# Designing an antibody Fv against a YdhG-like domain-containing protein

The target is a YdhG-like domain-containing protein from unclassified Microbacteriaceae: MAAPFLDAEDYLAHQSTDQANALRTLMDAIGESFPELEVTLAWNVPHFRQGKDYVAGLSAAKDWVSFSPWSKKVMGALRDRLAGYSTTENLIRIGLDHSIDTALFIDLVAARLDEIASDSGL

The starting Fv, numbered sequentially along each chain: VH: EVQLEESGPELVKPGASVKISCKASGYDSTIKAMNWLRQKPGQGLEWIGWVNKYRTKYNEKFKDKATLTADTSSSIVYMHLSSLTSDDNAVYFCTRYKFLLYTRYWGEGTLLTVSS VL: DILMTQTPLSLPVSLGDQASISCRSSQSLVRSNGNTLLEWYLQKPGQSPTLLIYKVSNRASGVPDRFSGSGSGTDFTLKISRVEAEDLGVYYCFQSREYPLTFGAGTKLEVK

This is the structural model for those sequences.
């Protein structure tokens, strides 16, 4: 596995131009829509957190970037809008050479935040 | 580059209400957080809150004075100020934060004058 | 609420002088990820504020290197090594560590 990165900016600096641009586009959209979220590295890749709760995880692969809303329920709830993407139960793969529908990913984060709020007694 | 268009100056009577608008250039005016600030004449800046179509966050000081809304059909963000007095005389700015560039884009400000 | 205290409130200078502005927060501005969420803004007369420094010491894009920020925890300083006419205006420190977001009262940099 790659050596530990210092922070999210260090992680981005070690990606290809296309990978970094895609990740920056997503991270800007999320951070600008939910300014209270904190960015850190977890498992050596960027994550958005609310307190101790993981809200979104992002990483680069050779031919795509990956996004996770950290919830199978959220993935299921927005399944119809994900039909055009390659997905797992909890990951969305985003091609590097197309414009990114940032509204979709912001909606995924909003749904994850709603889920956390519903579970907050926990 | 983001350009923020605020509604023009307002002159209102005490006790009235006013609704100030802010529109960002581009496609997602109501998705990203739009902050509102106040600057009274000759004074510093106060954060009022922020709004998008998902969330609203208020400075407790302003929760009984200001109501922030986002109209997704028009892509306009509004701040409604109620029960106006001369204490509300100020310029009101909308601002947007560019997350990874650590840059804020500011509207030109909306001057509110509450006539006595 | 985090109180941001700036000193001085008025700073008269001759052009070419060094200027130094202090900001103290009532609580630490360090987040759990190690970032210190302290910014400096300049508001020129009749204009909206513009960002100079973020995360204590990082210059925003296009900001001249005569501006430098330093500090830690609760005590912060903005320095201008050689004041130019375009630097005149009111300087604000700002914290985004926690809500409500708060500004210092401002420091007016003016020609004596």
């Amino acid at each position: 596995m790659a050596a530990p990165f210092l922070d999210a900016e260090d992680y981005l600096a070690h990606q290809s131009t296309d990978q970094a641009n895609a990740l920056r586009t997503l991270m800007d959209a999320i951070g600008e829509s939910f300014p209270e979220l904190e960015v850190t590295l977890a498992w050596n890749v960027p994550h958005f957190r609310q307190g101790k709760d993981y809200v979104a995880g992002l990483s680069a692969a050779k031919d795509w970037v990956s996004f996770s809303p950290w919830s199978k329920k959220v993935m299921g709830a927005l399944r119809d809008r994900l039909a055009g993407y390659s997905t797992t139960e909890n990951l969305i793969r985003i091609g590097l050479d197309h414009s990114i529908d940032t509204a979709l990913f912001i909606d995924l984060v909003a749904a994850r935040l709603d889920e956390i709020a519903s579970d907050s007694g926990l | 580059e983001v350009q923020l268009e605020e509604s023009g100056p307002e002159l209102v009577k005490p006790g009235a209400s006013v609704k100030i608008s802010c529109k960002a250039s581009g496609y997602d005016s109501t998705i990203k957080a739009m902050n509102w600030l106040r600057q009274k004449p000759g004074q510093g800046l106060e954060w009022i809150g922020w709004v998008n179509k998902y969330r609203t966050k208020y400075n407790e000081k302003f929760k009984d004075k200001a109501t922030l809304t986002a109209d997704t059909s028009s892509s306009i963000v509004y701040m409604h100020l109620s029960s106006l007095t001369s204490d509300d005389n100020a310029v009101y700015f909308c601002t947007r934060y560019k997350f990874l560039l650590y840059t804020r884009y500011w509207g030109e400000g909306t001057l509110l004058t509450v006539s006595s | 609420d985090i109180l941001m205290t700036q000193t001085p409130l008025s700073l008269p200078v001759s052009l070419g002088d060094q200027a130094s502005i202090s900001c103290r927060s009532s609580q630490s501005l360090v987040r759990s990820n190690g970032n210190t969420l302290l910014e400096w803004y300049l508001q020129k007369p009749g204009q909206s504020p513009t960002l100079l420094i973020y995360k204590v010491s990082n210059r925003a894009s296009g900001v001249p290197d005569r501006f430098s920020g330093s500090g830690s925890g609760t005590d912060f300083t903005l320095k201008i090594s050689r004041v130019e006419a375009e630097d005149l205006g009111v300087y604000y420190c700002f914290q985004s560590r926690e809500y409500p977001l708060t500004f210092g009262a401002g420091t007016k940099l003016e020609v004596k």

Every structure and binding outcome here is predicted by computation, and none has been measured.

## CDR-H2, CDR-H3 and CDR-L1

Q: Does the variant with heavy Asn52Gln and heavy Leu100Lys bind less or more avidly than the starting sequence?

A: Far less avidly, by prediction, so the start remains the parent sequence. Heavy Asn52 hydrogen-bonds to the backbone of target Ser33, and heavy Leu100 lies against target Arg24, Met27 and Asp28. The variant cannot be placed reliably on the target. Glutamine may be too long for that bond, or lysine may dislike the methionine and arginine nearby.

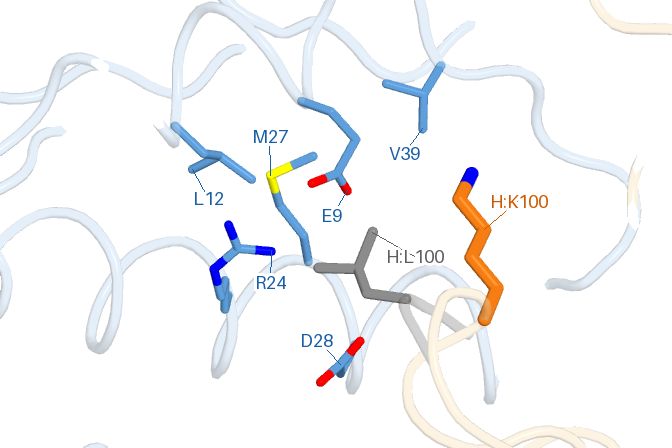
Heavy Leu100Lys, laid onto the parent's pose near target Arg24, Met27 and Asp28, with the old side chain gray, the new one orange and target residues blue. Throughout, dashed lines are the polar contacts of just the one model drawn; only those that persist from model to model count as bonds in the text.

Q: After heavy Phe99Leu and light Ser32Asp, how well does the antibody bind?

A: Probably far less well, and both changes are dropped. Heavy Phe99 nestles among target Met27, Asp28, Gly31, Glu32, Val39 and Phe48, while light Ser32 hydrogen-bonds to target Glu38. No dependable binding position emerges for the variant. Leucine may underfill the space the ring occupies, and aspartate would face a like charge.

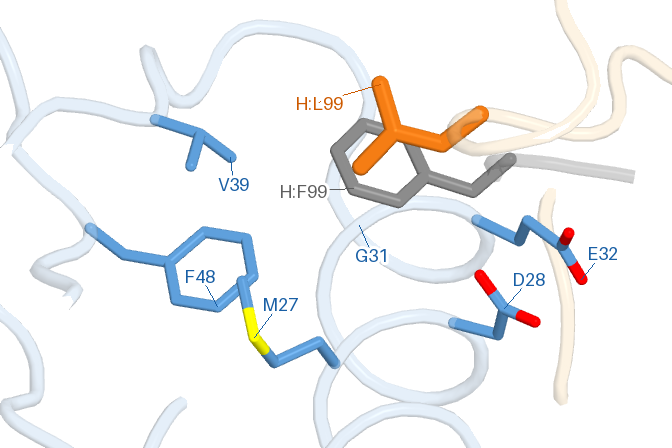
Heavy Phe99Leu among target Met27, Gly31, Val39 and Phe48.

Q: Does the variant with heavy Phe99Tyr and light Ser32Gln gain or lose affinity?

A: It loses predicted affinity and is set aside. Heavy Tyr99 keeps the contacts with target Gly31, Glu32, Val39 and Phe48 but lets go of Met27 and Asp28, perhaps because the hydroxyl suits this largely nonpolar spot poorly. Light Gln32 rests against target Glu38 and bonds to it through its own backbone. Either change could be responsible.

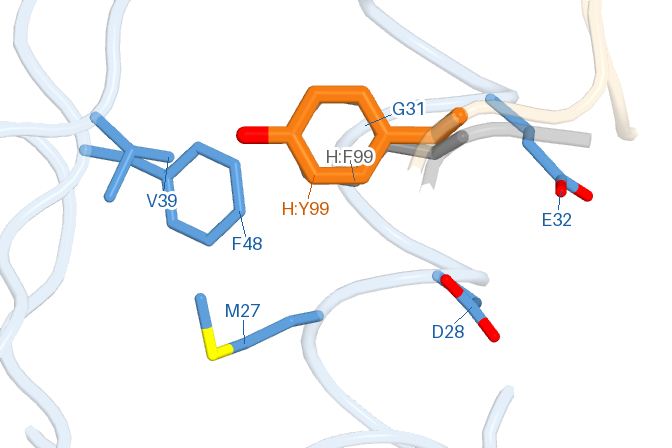
Heavy Phe99Tyr with target Met27, Asp28, Val39 and Phe48.

Q: With heavy Arg55Lys and heavy Tyr97Arg, is binding stronger or weaker?

A: Weaker in the model, so the parent sequence stands. Heavy Arg55 leans on target Phe34 and forms a salt bridge with Asp114. Lysine gives up both and pairs with target Glu36, which suggests that positive charge alone may not be enough. Heavy position 97 only grazes target Glu32 with either residue, and heavy Phe99 loses touch with target Met27.

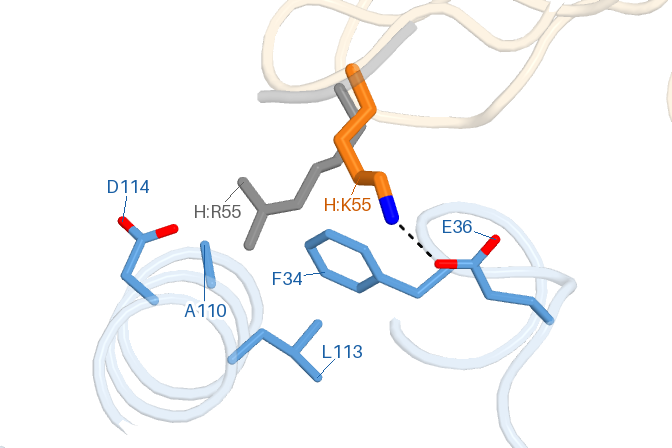
Heavy Arg55Lys near target Phe34, Glu36 and Asp114.

Q: Do heavy Tyr97Phe and light Ser32Tyr confer improved recognition of the target?

A: No, predicted recognition worsens, and neither is kept. Light Tyr32 trades the serine's hydrogen bond to target Glu38 for contact with Gly51. Heavy Phe97, like the tyrosine, hardly reaches target Glu32, but the variant loses the salt bridge from heavy Lys98 to that glutamate. The missing polar links may explain the decline.

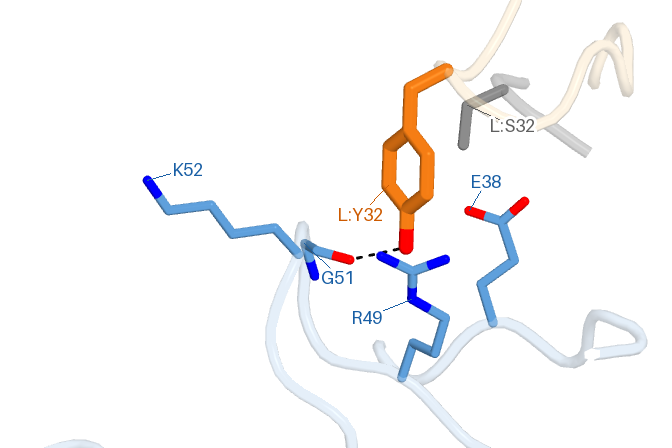
Light Ser32Tyr near target Glu38 and Gly51.

## Around the target's Phe34 to Glu36 loop

Q: Does the heavy Tyr54Leu variant bind less or more avidly than the parent sequence?

A: The prediction is far less avidly, and the tyrosine stays. Its ring sits against target Phe34 and the helix residues Ile106, Asp107 and Ala110, with a hydrogen bond to Asp107. With leucine, the complex has no trustworthy arrangement. This single change suggests that the site needs the broad ring, its hydroxyl, or both.

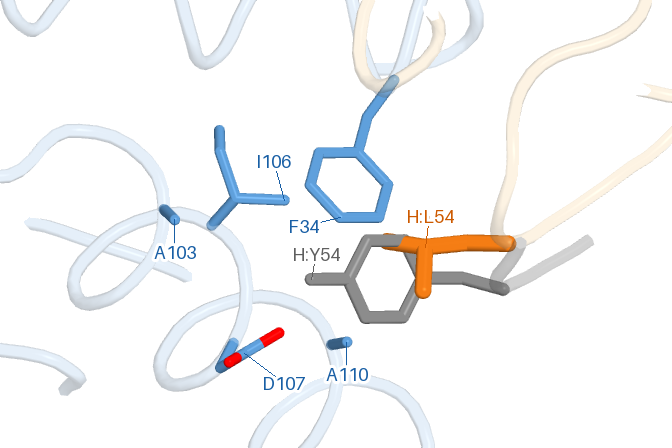
Heavy Tyr54Leu beside target Phe34, Ile106, Asp107 and Ala110.

Q: How well does the antibody bind after heavy Met34Ile and light Tyr99Pro?

A: Probably better than before, and this variant becomes the parent sequence. Heavy position 34 has no steady target contact with either residue, and light Pro99 touches target Glu36 as the tyrosine does. Elsewhere, heavy Tyr102 gains a hydrogen bond to target Glu9. The changes may subtly reposition the loops, but their own contacts do not explain the gain.

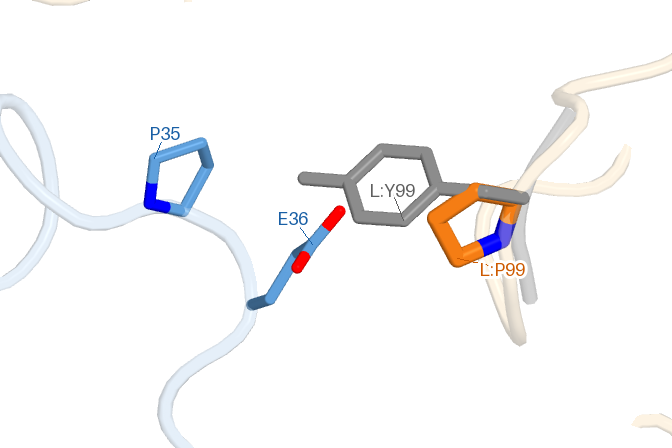
Light Tyr99Pro next to target Pro35 and Glu36.

Q: Is affinity gained or lost with heavy Tyr54Pro and heavy Tyr97Arg?

A: Much of the predicted affinity is lost, so both are discarded. The model settles on no convincing complex. Proline cannot supply the ring contacts of heavy Tyr54 or its hydrogen bond to target Asp107, and may also bend CDR-H2. That fits the leucine result, although the change at heavy 97, on the fringe of target Glu32, could contribute.

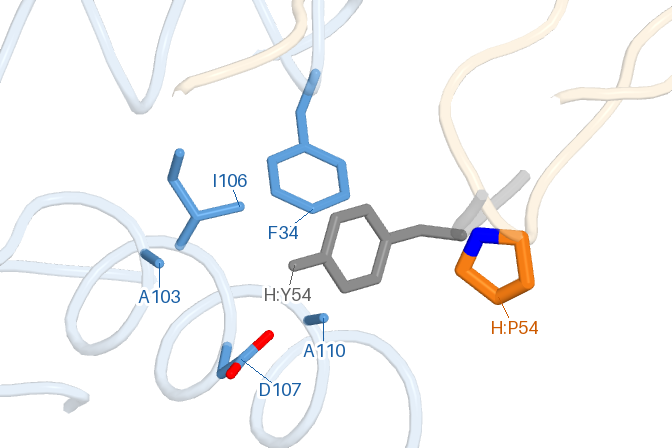
Heavy Tyr54Pro, laid onto the parent's pose near target Phe34, Ile106 and Asp107.

## The helix carrying target Glu32 and Ser33

Q: Which word fits the binding of the variant with heavy Lys32Tyr and heavy Lys98Arg, stronger or weaker?

A: Stronger, as computed, and both changes enter the parent sequence. Heavy Tyr32 stays against target Glu32 but gives up the lysine's salt bridge. Heavy Arg98 keeps its predecessor's bridge to Glu32, lies closely against that residue and adds a bridge to target Asp28. Arginine's broad charged tip plausibly suits two acids a helical turn apart. Heavy Ile31 also gains contact with target Ile106, and the credit cannot be divided between the changes.

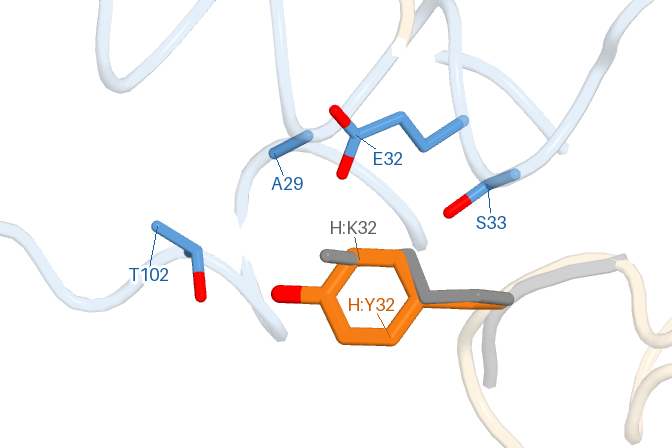
Heavy Lys32Tyr beside target Ala29, Glu32 and Ser33.

Q: Does heavy Ile31Leu improve recognition?

A: Yes, modelled recognition improves, and the change is carried forward. The backbone hydrogen bond from heavy position 31 to target Ser33 persists, while the side chain shifts from target Ile106 to Ala103. Leucine branches farther from the backbone and may fit this helix surface more comfortably, though the swap of contacts does not itself explain the gain.

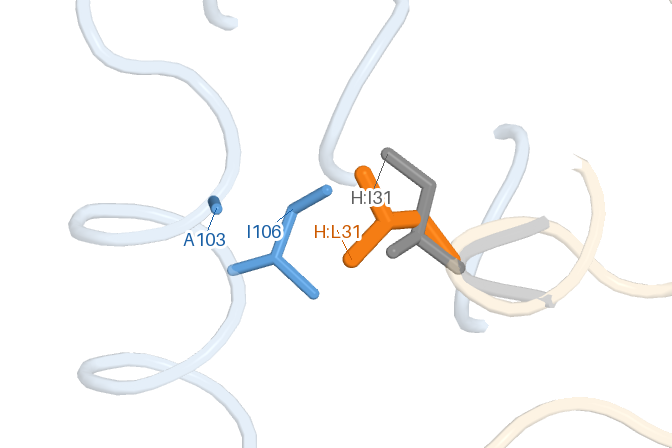
Heavy Ile31Leu with target Ala103 and Ile106.

Q: Is the heavy Asn52Leu variant a less or more avid binder?

A: It is predicted to be far less avid, and the asparagine is retained. Leucine is similar in size, but its side chain cannot hydrogen-bond to the backbone of target Ser33, and the variant finds no reliable placement. Together with the earlier glutamine variant, this hints that both polarity and length matter here.

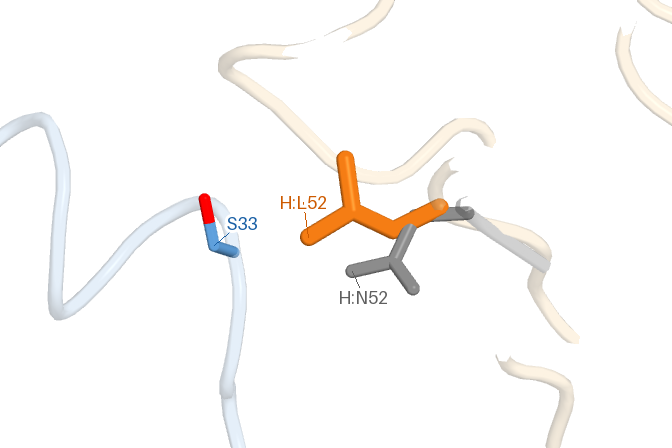
Heavy Asn52Leu, laid onto the parent's pose beside target Ser33.

## The target strand at Glu38

Q: After light Asn33Tyr, how well does the antibody bind?

A: Probably about as well as before, so the parent sequence is unchanged. Light Tyr33 keeps the backbone hydrogen bond to target Glu38, lies against Glu38, Thr40 and Arg49, and hydrogen-bonds to Arg49 and the backbone of Gly51. However, the asparagine's bond to the backbone of target Val39 disappears, as does the bond from light Ser32 to target Glu38. Gains and losses appear to cancel.

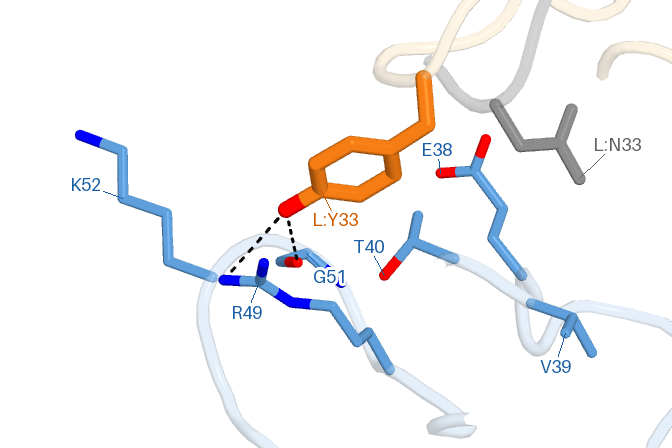
Light Asn33Tyr among target Glu38, Val39, Thr40, Arg49 and Gly51.

## The heavy chain at target Asp28, Glu32 and Ser33

Q: Does the antibody gain or lose affinity with heavy Ala33Pro and heavy Arg98Glu?

A: It loses heavily in predicted affinity, and neither change is adopted. Heavy Ala33 touches target Pro35 and shares a backbone-to-backbone hydrogen bond with Glu32, but proline has no backbone NH to donate. Heavy Glu98 would put negative charge where arginine bridges target Asp28 and Glu32. Either could explain why no credible complex is found.

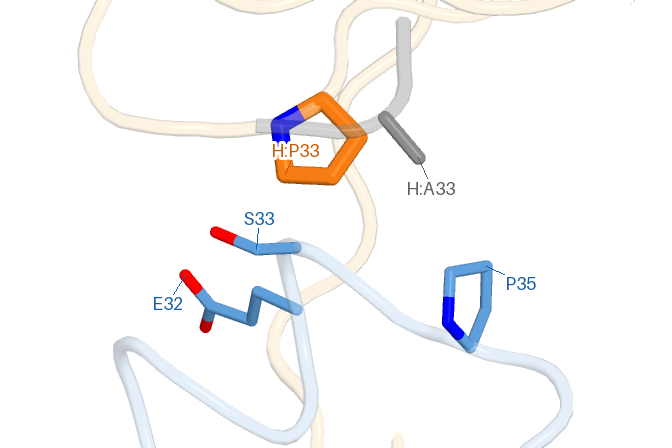
Heavy Ala33Pro near target Glu32, Ser33 and Pro35.

Q: Is binding stronger or weaker with heavy Asn52Val?

A: Weaker, by prediction, and the change is not kept. Valine touches target Ser33 without the asparagine's hydrogen bond, and its neighbours rearrange. Heavy Arg55 now bonds to the backbone of target Ser33 and pairs with Glu36, and heavy Tyr32 reaches target Ala29. But heavy Leu31 leaves target Ala103, and heavy Tyr54 leaves target Phe34 and Ile106. Asparagine seems to help hold this region in register.

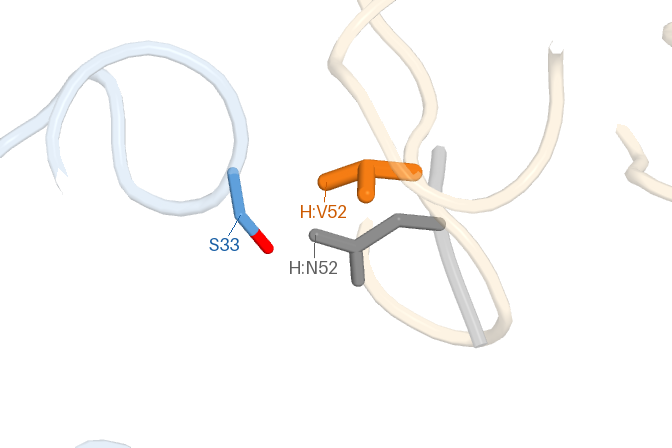
Heavy Asn52Val beside target Ser33.

Q: Is recognition improved by heavy Tyr32Phe and heavy Arg98Leu?

A: No, computed recognition worsens greatly, and the parent sequence stays. Heavy Phe32 meets target Glu32 as the tyrosine does. Heavy Leu98 only brushes that residue and forfeits the salt bridges to target Asp28 and Glu32, while heavy Phe99 slips off target Met27 and Glu32. The lost charge is the likelier cause, though it is not tested alone.

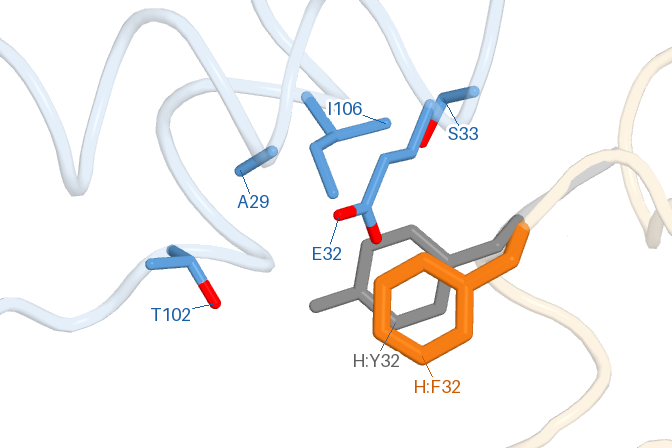
Heavy Tyr32Phe near target Ala29, Glu32 and Ser33.

## The whole interface

The best design carries heavy Ile31Leu, Lys32Tyr, Met34Ile and Lys98Arg with light Tyr99Pro, and is predicted to bind far better than the start, in a confidently modelled complex.

Its sequence: VH: EVQLEESGPELVKPGASVKISCKASGYDSTLYAINWLRQKPGQGLEWIGWVNKYRTKYNEKFKDKATLTADTSSSIVYMHLSSLTSDDNAVYFCTRYRFLLYTRYWGEGTLLTVSS VL: DILMTQTPLSLPVSLGDQASISCRSSQSLVRSNGNTLLEWYLQKPGQSPTLLIYKVSNRASGVPDRFSGSGSGTDFTLKISRVEAEDLGVYYCFQSREPPLTFGAGTKLEVK

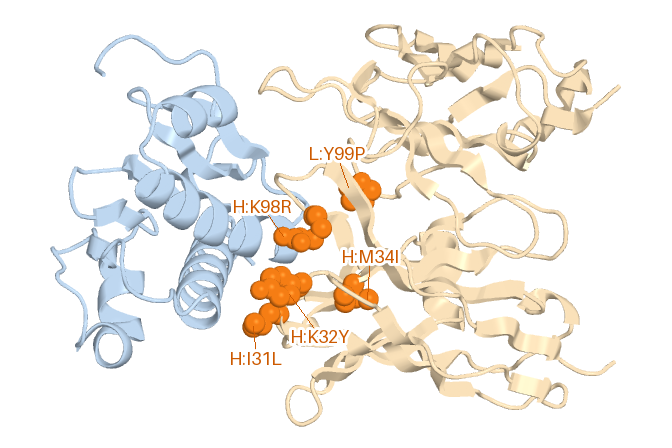
The whole final complex, with the target pale blue, the binder pale orange and side chains that differ from the start as orange spheres.

The predictions favor positive charge facing the target's acids. Heavy Arg98 bridges target Asp28 and Glu32, heavy Arg96 also pairs with Glu32, and heavy Arg55 reaches Asp114. Light Arg31 and Lys55 meet target Glu38 and Glu9, respectively.

For shape, they favor phenylalanine at heavy 99 against target Met27, Val39 and Phe48, with heavy Leu100 alongside. They also favor tyrosine at heavy 54 against target Phe34, Ile106 and Asp107, and leucine over isoleucine at heavy 31. Small residues supply close hydrogen bonds: heavy Asn52 to target Ser33, heavy Ala33 to target Glu32, and light Ser32 to target Glu38. Light 33 accepts asparagine or tyrosine.

The clearest things to avoid, by prediction, are leucine at heavy 54 and nonpolar side chains at heavy 52. Variants that replace heavy Phe99, Arg55 or light Ser32, remove the positive charge at heavy 98, or put proline at heavy 33 or 54 also fare worse, though each is seen only alongside another change.